# Reading a nanobody interface, substitution by substitution

The starting design is a 118-residue nanobody that sets all three binding loops (CDR1, CDR2 and CDR3) against a bacterial 4-oxalocrotonate tautomerase-like domain-containing protein. All structures and binding outcomes here are computational estimates, and none has been measured.

Target: MPILEVEIVGEPEAARRAGLARRLADEAGAVLGSGPQGTWARVRVLPAQDYAENGGGPGPGVRPVFVRLLLARHPETKELAELVRRLTEAVARQVDRPVENVHVIVEPPAAGRVAFGGELRT

Starting nanobody: QVQLVEYGGGSVQAGGYLRLSCVASGSVSSIYLMGWYRQAPGKERELVASISLLGSTNYADSVKGRFTISRDNAKNTVYLQMNSLKPEDTAVYYCAAITWASDEPDYWGQGTQVTVSS

The predicted pose of the binder on its target:
């Protein structure tokens, strides 16, 4: 069961914010090939004052979106790169930000590391 | 959703050859792995061969050197070339697909019978 945590730096426009978690879950689920309720998405908005870069910044137009992605298994690197590219595009479209602002962090595979409802995934 | 349809099963003498094909349709961009499983009567279903989107293959030890899996992404089709067939290869062969979301098959074909006679 894939899980996404999407952290958006700076408040999205109201029209984009409405229904965003649902659209991200649906769009990510389509990319990943999940059945209904198989992909979970959480959305958090980080106030711009709580994001910084060393040495100054962010520059104008830099409004990052951070995505933590948990998968059941870790594809080989070349195929993971393709998945991440597709997911980056889907997230960028839904949040209405350039792909260059979307950053995906792939968590270690779920097996042995994540429990669902008290049941450790093995 | 993904649909898988197998072709190419049948009966053949030991030492013969068969080629199976599996055509995927529907949401095929969500598929990471495709493969062939087989199940002989009274036995558990076992992986025979798999191939990833970008062509990485895996084979059961019992078929290495005899079977070859390949993939035509333009046709969304996976092939299993079965050479030097033995009676113990007799089984129902199932095409399977694994999406990016899972580590086990999400979709199965209906199966095609392969029978190898002595």
């Amino acid at each position: 069961m894939p899980i996404l945590e999407v952290e958006i730096v700076g408040e999205p426009e109201a029209a984009r914010r409405a229904g965003l978690a649902r659209r991200l879950a649906d769009e990510a689920g389509a990319v990943l090939g999940s059945g209904p309720q198989g992909t979970w998405a959480r959305v958090r908005v980080l106030p711009a004052q709580d994001y910084a870069e060393n040495g100054g910044g962010p520059g104008p137009g830099v409004r990052p979106v951070f995505v933590r992605l948990l998968l059941a298994r870790h594809p080989e690197t070349k195929e993971l790169a393709e998945l991440v590219r597709r997911l980056t595009e889907a997230v960028a479209r839904q949040v209405d930000r350039p792909v260059e602002n979307v950053h995906v962090i792939v968590e270690p595979p779920a097996a042995g590391r994540v429990a669902f409802g008290g049941e450790l995934r093995t | 959703q993904v649909q898988l349809v197998e072709y190419g099963g049948g009966s053949v003498q030991a030492g013969g050859y068969l080629r199976l094909s599996c055509v995927a349709s529907g949401s095929v961009s969500s598929i990471y792995l495709m493969g062939w499983y087989r199940q002989a009567p009274g036995k558990e279903r076992e992986l025979v061969a798999s191939i990833s989107l970008l062509g990485s293959t895996n084979y059961a030890d019992s078929v290495k050197g005899r079977f070859t899996i390949s993939r035509d992404n333009a046709k969304n089709t996976v092939y299993l070339q079965m050479n030097s067939l033995k009676p113990e290869d007799t089984a129902v062969y199932y095409c399977a697909a694994i999406t990016w979301a899972s580590d086990e098959p999400d979709y199965w074909g209906q199966g095609t019978q392969v029978t190898v006679s002595s």

Numbering is sequential along each chain, with no antibody scheme. In CDR3, the binder's Trp100 and Ala101 hydrogen-bond backbone to backbone with target Leu32, while its Asp103 forms a salt bridge with target Arg121. CDR1 and CDR2 meet the target's Arg73–Glu76 loop and the helix bearing Lys78, Glu79 and Arg86.

Every substitution is in the binder and is judged against the parent sequence, the best design so far.

## Ala101Gln/Asp103Trp

Q: How does Ala101Gln/Asp103Trp, enlarging two CDR3 residues, fare?

A: It ranks far lower, with no reliable placement on the target. Ala101 nestles among target Pro2, Leu32 and Ser34, where glutamine may be too long. Tryptophan also removes the charge that pairs with target Arg121.

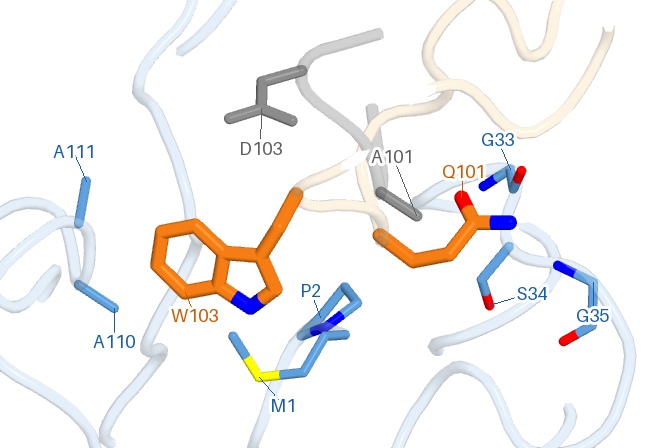
Ala101Gln/Asp103Trp near target Pro2, Ser34 and Ala110, with old side chains gray, new ones orange and target residues blue. Only one of the repeated predictions is pictured each time, with dashes for its possible hydrogen bonds; the text follows the consensus of the predictions, so the two can differ.

## Leu54Tyr/Ala101Val/Ser102Trp

Q: What follows from Leu54Tyr/Ala101Val/Ser102Trp, spanning CDR2 and CDR3?

A: The modelled interface deteriorates sharply, leaving the pose uncertain. Leu54 lies against target Lys78 and Glu79, and Ser102 only grazes target Arg73. All three replacements add bulk, and even valine might crowd Ala101's niche.

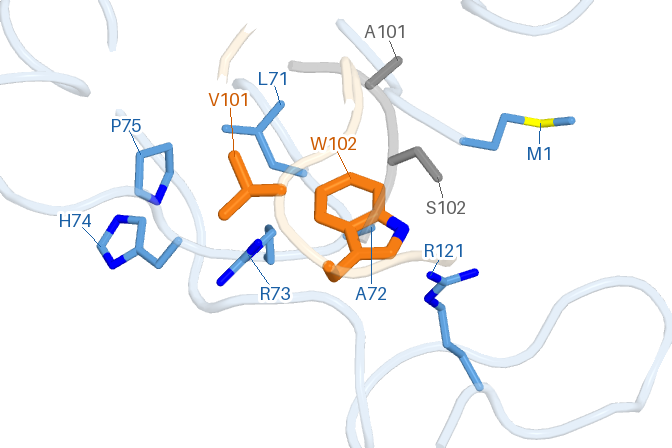
Ala101Val and Ser102Trp overlaid on the parent's pose, near target Met1 and Arg73.

## Ser30Gly/Leu54Arg/Ala101Leu

Q: Where does Ser30Gly/Leu54Arg/Ala101Leu rank?

A: Far lower, and without a dependable pose. Ser30 has little contact to lose, but arginine brings positive charge near target Lys78, and leucine enlarges position 101 beside target Leu32. Either could be responsible.

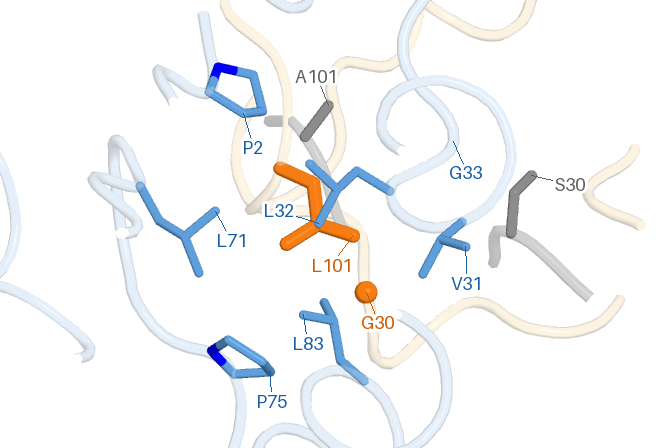
Ala101Leu and Ser30Gly near target Pro2, Leu32 and Gly33.

## Tyr32Asp/Thr99Glu/Tyr107Asn

Q: What does adding acidic groups through Tyr32Asp/Thr99Glu/Tyr107Asn do?

A: The design is expected to be a much weaker binder, and its position is unresolved. Tyr32 covers target Arg73, Pro75 and Glu79; aspartate removes that ring and may repel the glutamate. Thr99 rests on target Gly33, which offers no countercharge, and Tyr107 only brushes it.

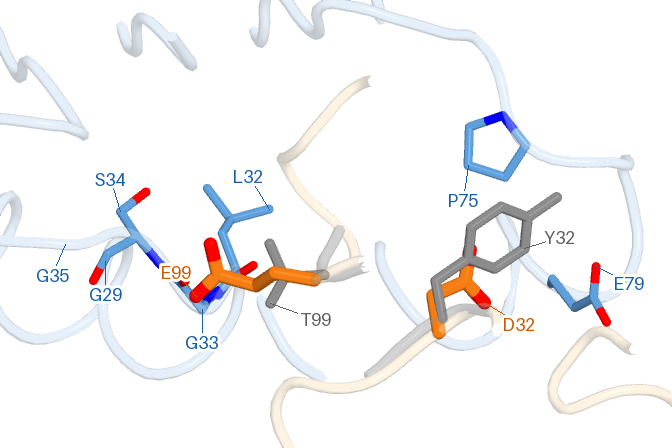
Tyr32Asp and Thr99Glu overlaid on the parent's pose, near target Gly33, Pro75 and Glu79.

## Leu54Tyr/Asp103Leu

Q: How does Leu54Tyr/Asp103Leu compare?

A: It ranks much lower and finds no convincing pose. Leucine cannot reproduce Asp103's salt bridge to target Arg121, and tyrosine alters the fit against target Lys78 and Glu79. Their effects cannot be separated.

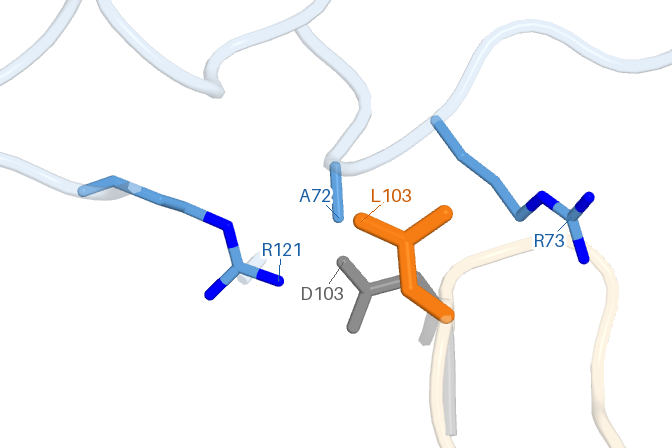
Asp103Leu overlaid on the parent's pose, beside target Ala72, Arg73 and Arg121.

## Tyr32His/Leu54Met/Ser56Lys

Q: What happens to the interface with Tyr32His/Leu54Met/Ser56Lys?

A: It deteriorates greatly in the model, with no trustworthy arrangement. Histidine offers target Pro75 a smaller ring, and methionine is more flexible than leucine. Lysine could attract target Glu76, but replaces the short serine that hydrogen-bonds to it.

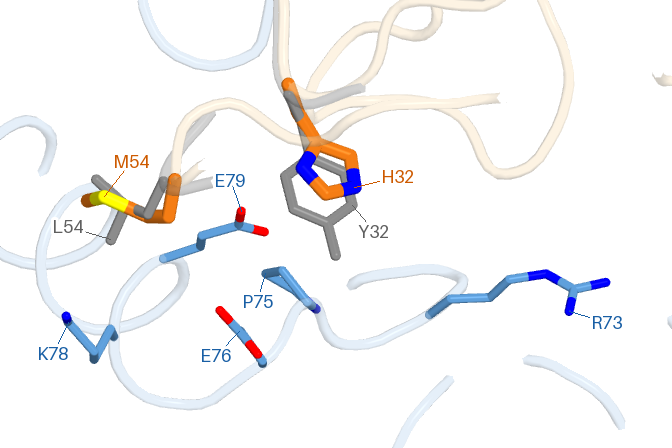
Tyr32His and Leu54Met near target Pro75, Lys78 and Glu79.

## Tyr32Ala/Leu54Asn

Q: What is the effect of Tyr32Ala/Leu54Asn, in CDR1 and CDR2?

A: Much weaker binding is predicted, and the pose is unclear. Both original side chains rest against target Glu79. Removing the ring and making position 54 polar probably strips useful nonpolar cover from this helix.

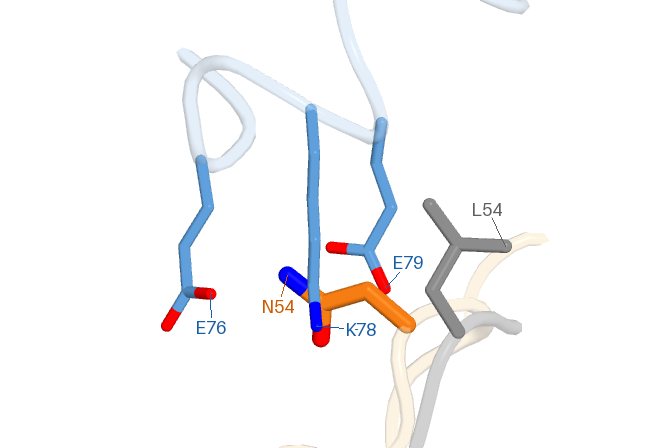
Leu54Asn overlaid on the parent's pose, beside target Glu76, Lys78 and Glu79.

## Ser29Tyr/Ala101Pro

Q: How is the ranking affected by Ser29Tyr/Ala101Pro?

A: The design ranks far lower and cannot be placed reliably. Ser29 hydrogen-bonds to target Arg86 through its backbone, which tyrosine could retain. Proline lacks an amide hydrogen and restricts the chain, so it may disturb the pairing with target Leu32.

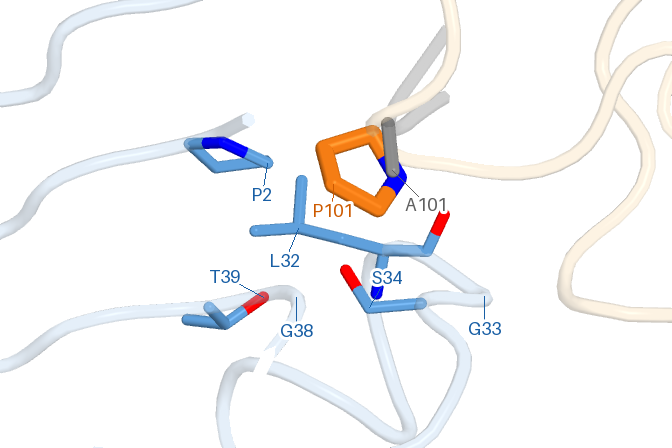
Ala101Pro overlaid on the parent's pose, near target Pro2, Leu32 and Ser34.

## Ser30Pro/Tyr32Phe/Ser52Phe

Q: What comes of Ser30Pro/Tyr32Phe/Ser52Phe, which removes three hydroxyls?

A: The modelled interface deteriorates severely, with no settled pose. Position 32 stays aromatic, but phenylalanine cannot make Ser52's hydrogen bond to target Glu79, and proline may reshape CDR1.

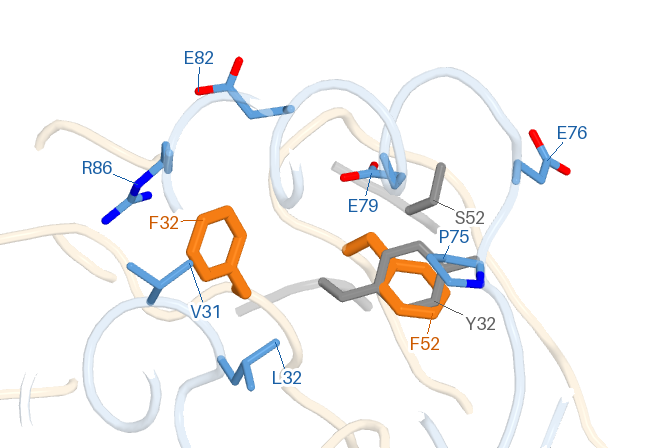
Tyr32Phe and Ser52Phe near target Pro75, Glu76 and Glu79.

## Ser30Leu/Ser52Ala/Gly55Gln

Q: How does the nanobody respond to Ser30Leu/Ser52Ala/Gly55Gln?

A: It is expected to bind far more weakly, and its placement is uncertain. Ser30 and Gly55 only skim the target, though larger residues could strain their loops. Alanine again removes Ser52's hydroxyl, hinting that its bond to target Glu79 matters.

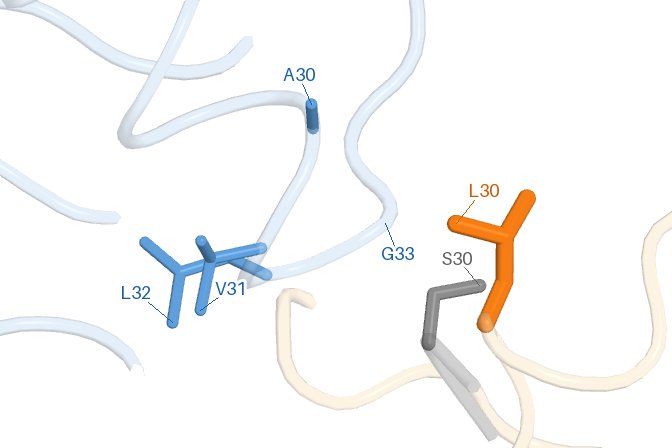
Ser30Leu beside target Ala30, Val31, Leu32 and Gly33.

## Leu33Arg/Leu54Val/Asp103Asn

Q: What results from Leu33Arg/Leu54Val/Asp103Asn, which alters every loop?

A: It ranks higher and becomes the parent sequence. Leu33 hardly reaches target Arg73, whereas arginine forms a salt bridge with target Glu79. Val54 still lies against target Lys78 and Glu79, without leucine's backbone hydrogen bonds. Asn103 trades the bridge to target Arg121 for a hydrogen bond to the backbone of target His74. The added positive charge plausibly suits this glutamate-rich patch.

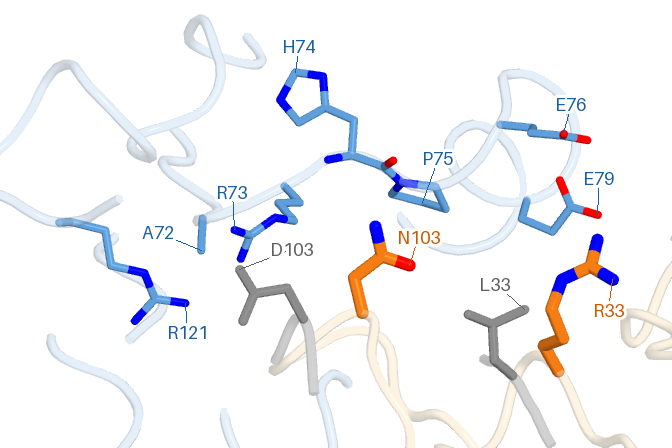
Asp103Asn and Leu33Arg near target Arg73, His74, Glu79 and Arg121.

## Ser29Asn/Ser56Val

Q: How does Ser29Asn/Ser56Val compare with this parent?

A: The modelled interface deteriorates. Asn29 keeps the backbone bond to target Arg86. Ser56, which in this parent hydrogen-bonds to target Glu79, gives way to a valine touching target Lys78. The lost polar contact is the likelier cause.

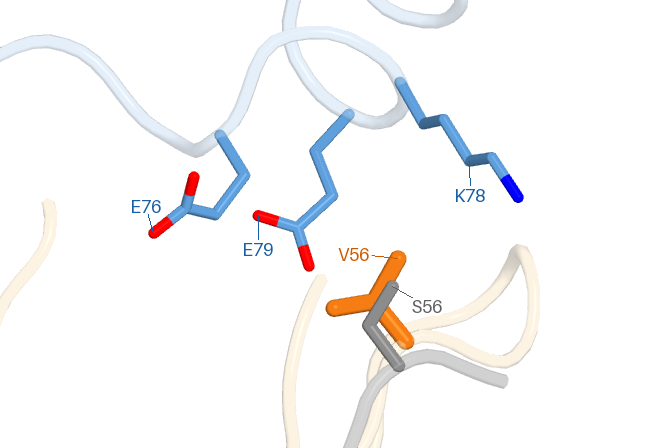
Ser56Val beside target Glu76, Lys78 and Glu79.

## Tyr32Ile/Trp100Ile

Q: What does exchanging rings for branched chains in Tyr32Ile/Trp100Ile do?

A: The design ranks far lower, lacking a credible pose. Both rings lie against target Pro75, and Trp100 also spans target Leu32, Glu82, Leu83 and Arg86. Isoleucine is hydrophobic but probably cannot supply such broad, flat surfaces.

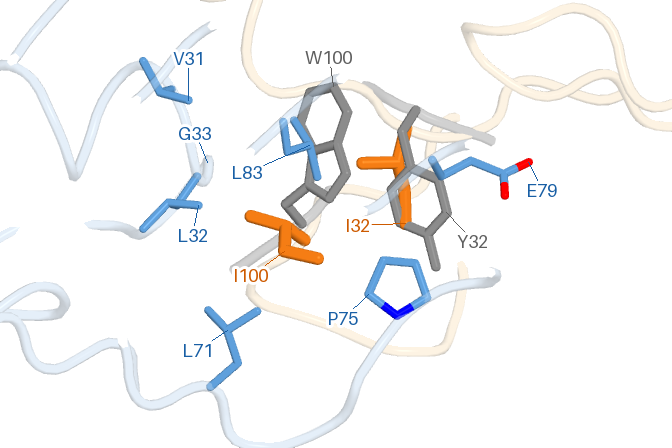
Trp100Ile and Tyr32Ile near target Leu32, Pro75 and Leu83.

## Val54Leu/Asn103Asp

Q: What happens when Val54Leu/Asn103Asp restores two starting residues?

A: Far weaker binding is predicted, with no dependable placement. The changes affect contacts with target Lys78, Glu79 and His74, though these alone do not explain so large a drop. Only Leu33Arg now differs from the start, so its value appears to depend on the accompanying substitutions.

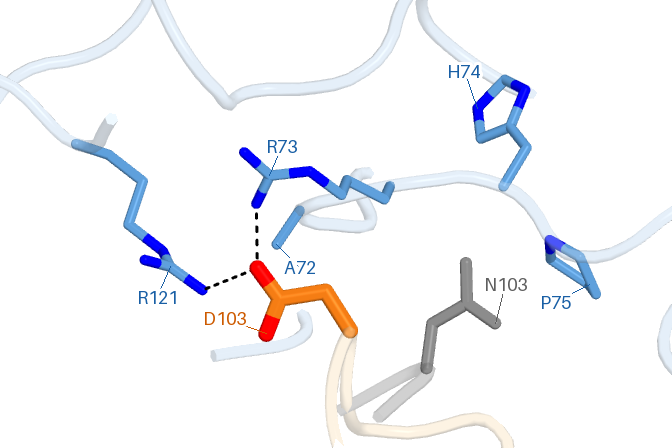
Asn103Asp near target Arg73, His74 and Arg121.

## Tyr32Trp/Val54Phe/Asn103Ala

Q: How does Tyr32Trp/Val54Phe/Asn103Ala fare?

A: The modelled interface improves, and all three are carried forward. Trp32 keeps tyrosine's contacts with target Pro75 and Glu79. Phe54 extends valine's reach along the helix to target Glu82 and makes a backbone bond to Glu79. Ala103 gives up the bond to target His74 but bonds through its backbone to Arg73. The binder's Arg33 switches from target Glu79 to Glu76, and its Ser56 releases Glu79. Broader aromatic cover may help, though no substitution is isolated.

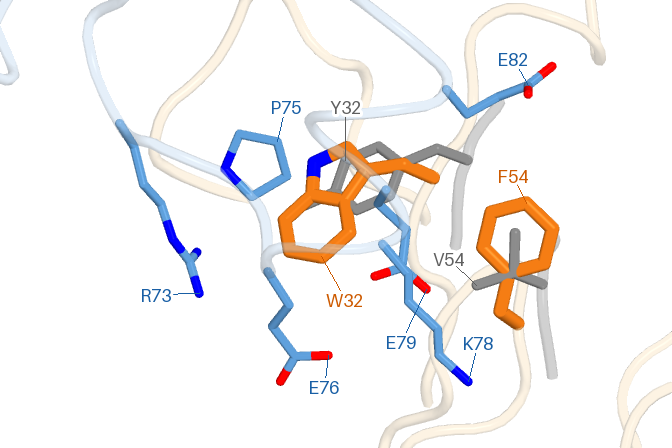
Val54Phe and Tyr32Trp near target Pro75, Lys78, Glu79 and Glu82.

## Ile98Leu/Trp100Phe

Q: What follows from Ile98Leu/Trp100Phe, both in CDR3?

A: This design is expected to be a stronger binder and becomes the parent sequence. Leu98 settles against target Arg73, which isoleucine only brushes. Phe100 preserves the backbone pairing with target Leu32 and the contacts with Pro75 and Leu83, exchanging Glu82 and Arg86 for Glu79. A smaller ring seems sufficient in this largely nonpolar pocket.

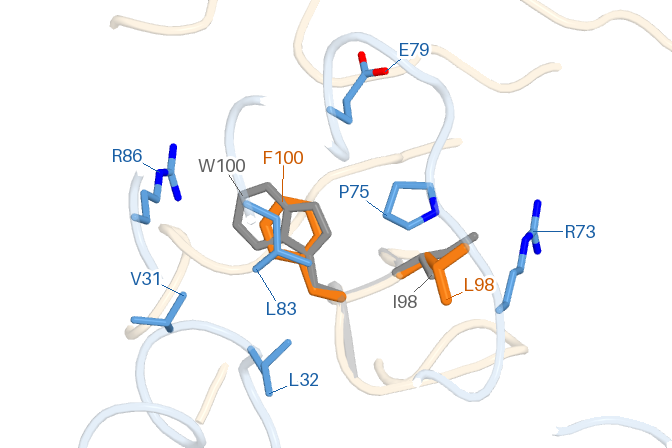
Trp100Phe and Ile98Leu near target Leu32, Arg73, Pro75 and Leu83.

## Arg33Gly/Phe100Tyr/Ala103Trp

Q: Where does Arg33Gly/Phe100Tyr/Ala103Trp rank?

A: Lower, so the parent sequence stays. Tyr100 adds a hydrogen bond to the backbone of target Glu79, and Trp103 reaches target Ala110, Ala111 and Arg121. Glycine removes a like-charge approach to target Arg73, but also the salt bridge to Glu76. The binder's Trp32 and Ser56 lose Glu76 too, which may outweigh the gains.

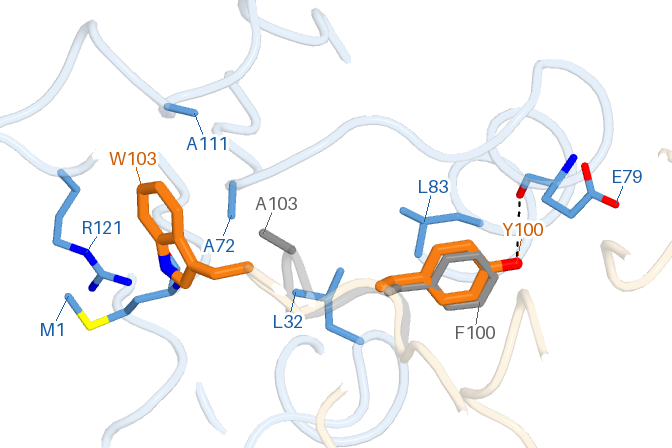
Phe100Tyr and Ala103Trp near target Leu32, Ala72, Glu79 and Arg121.

## What this target wants

The best design carries Tyr32Trp/Leu33Arg/Leu54Phe/Ile98Leu/Trp100Phe/Asp103Ala. It ranks far higher than the start, with a confidently modelled interface.

Final nanobody: QVQLVEYGGGSVQAGGYLRLSCVASGSVSSIWRMGWYRQAPGKERELVASISLFGSTNYADSVKGRFTISRDNAKNTVYLQMNSLKPEDTAVYYCAALTFASAEPDYWGQGTQVTVSS

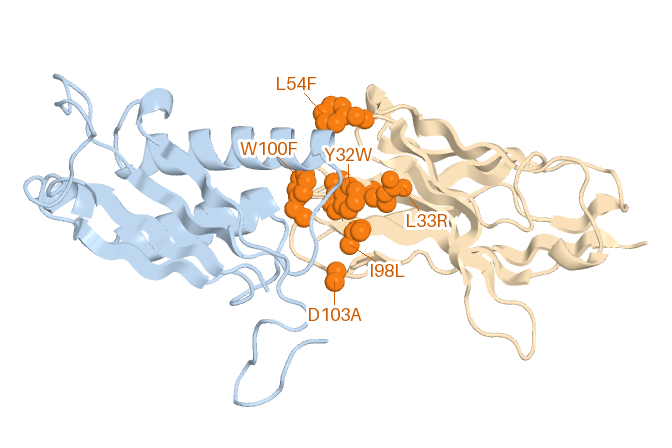
The final complex, target pale blue and binder pale orange, with side chains that differ from the start as orange spheres.

The predictions favor aromatic rings at three binder positions: tryptophan at 32 over target Pro75, phenylalanine at 54 along the Lys78–Glu82 helix, and phenylalanine at 100 between target Leu32 and Leu83. Around these, they favor the binder's Arg33 and Ser56 facing target Glu76, and its Ser52 facing Glu79. In CDR3, they favor Leu98 against target Arg73 and alanines at 101 and 103, whose backbones bond to target Leu32 and Arg73. The starting salt bridge to target Arg121 appears dispensable.

The modelling argues against replacing the binder's Ala101, losing a ring at 32 or 100, removing the hydroxyl at 52 or 56, and placing bulky residues at 103. Because the substitutions come in groups, these preferences are inferences about combinations and may shift with the surrounding sequence.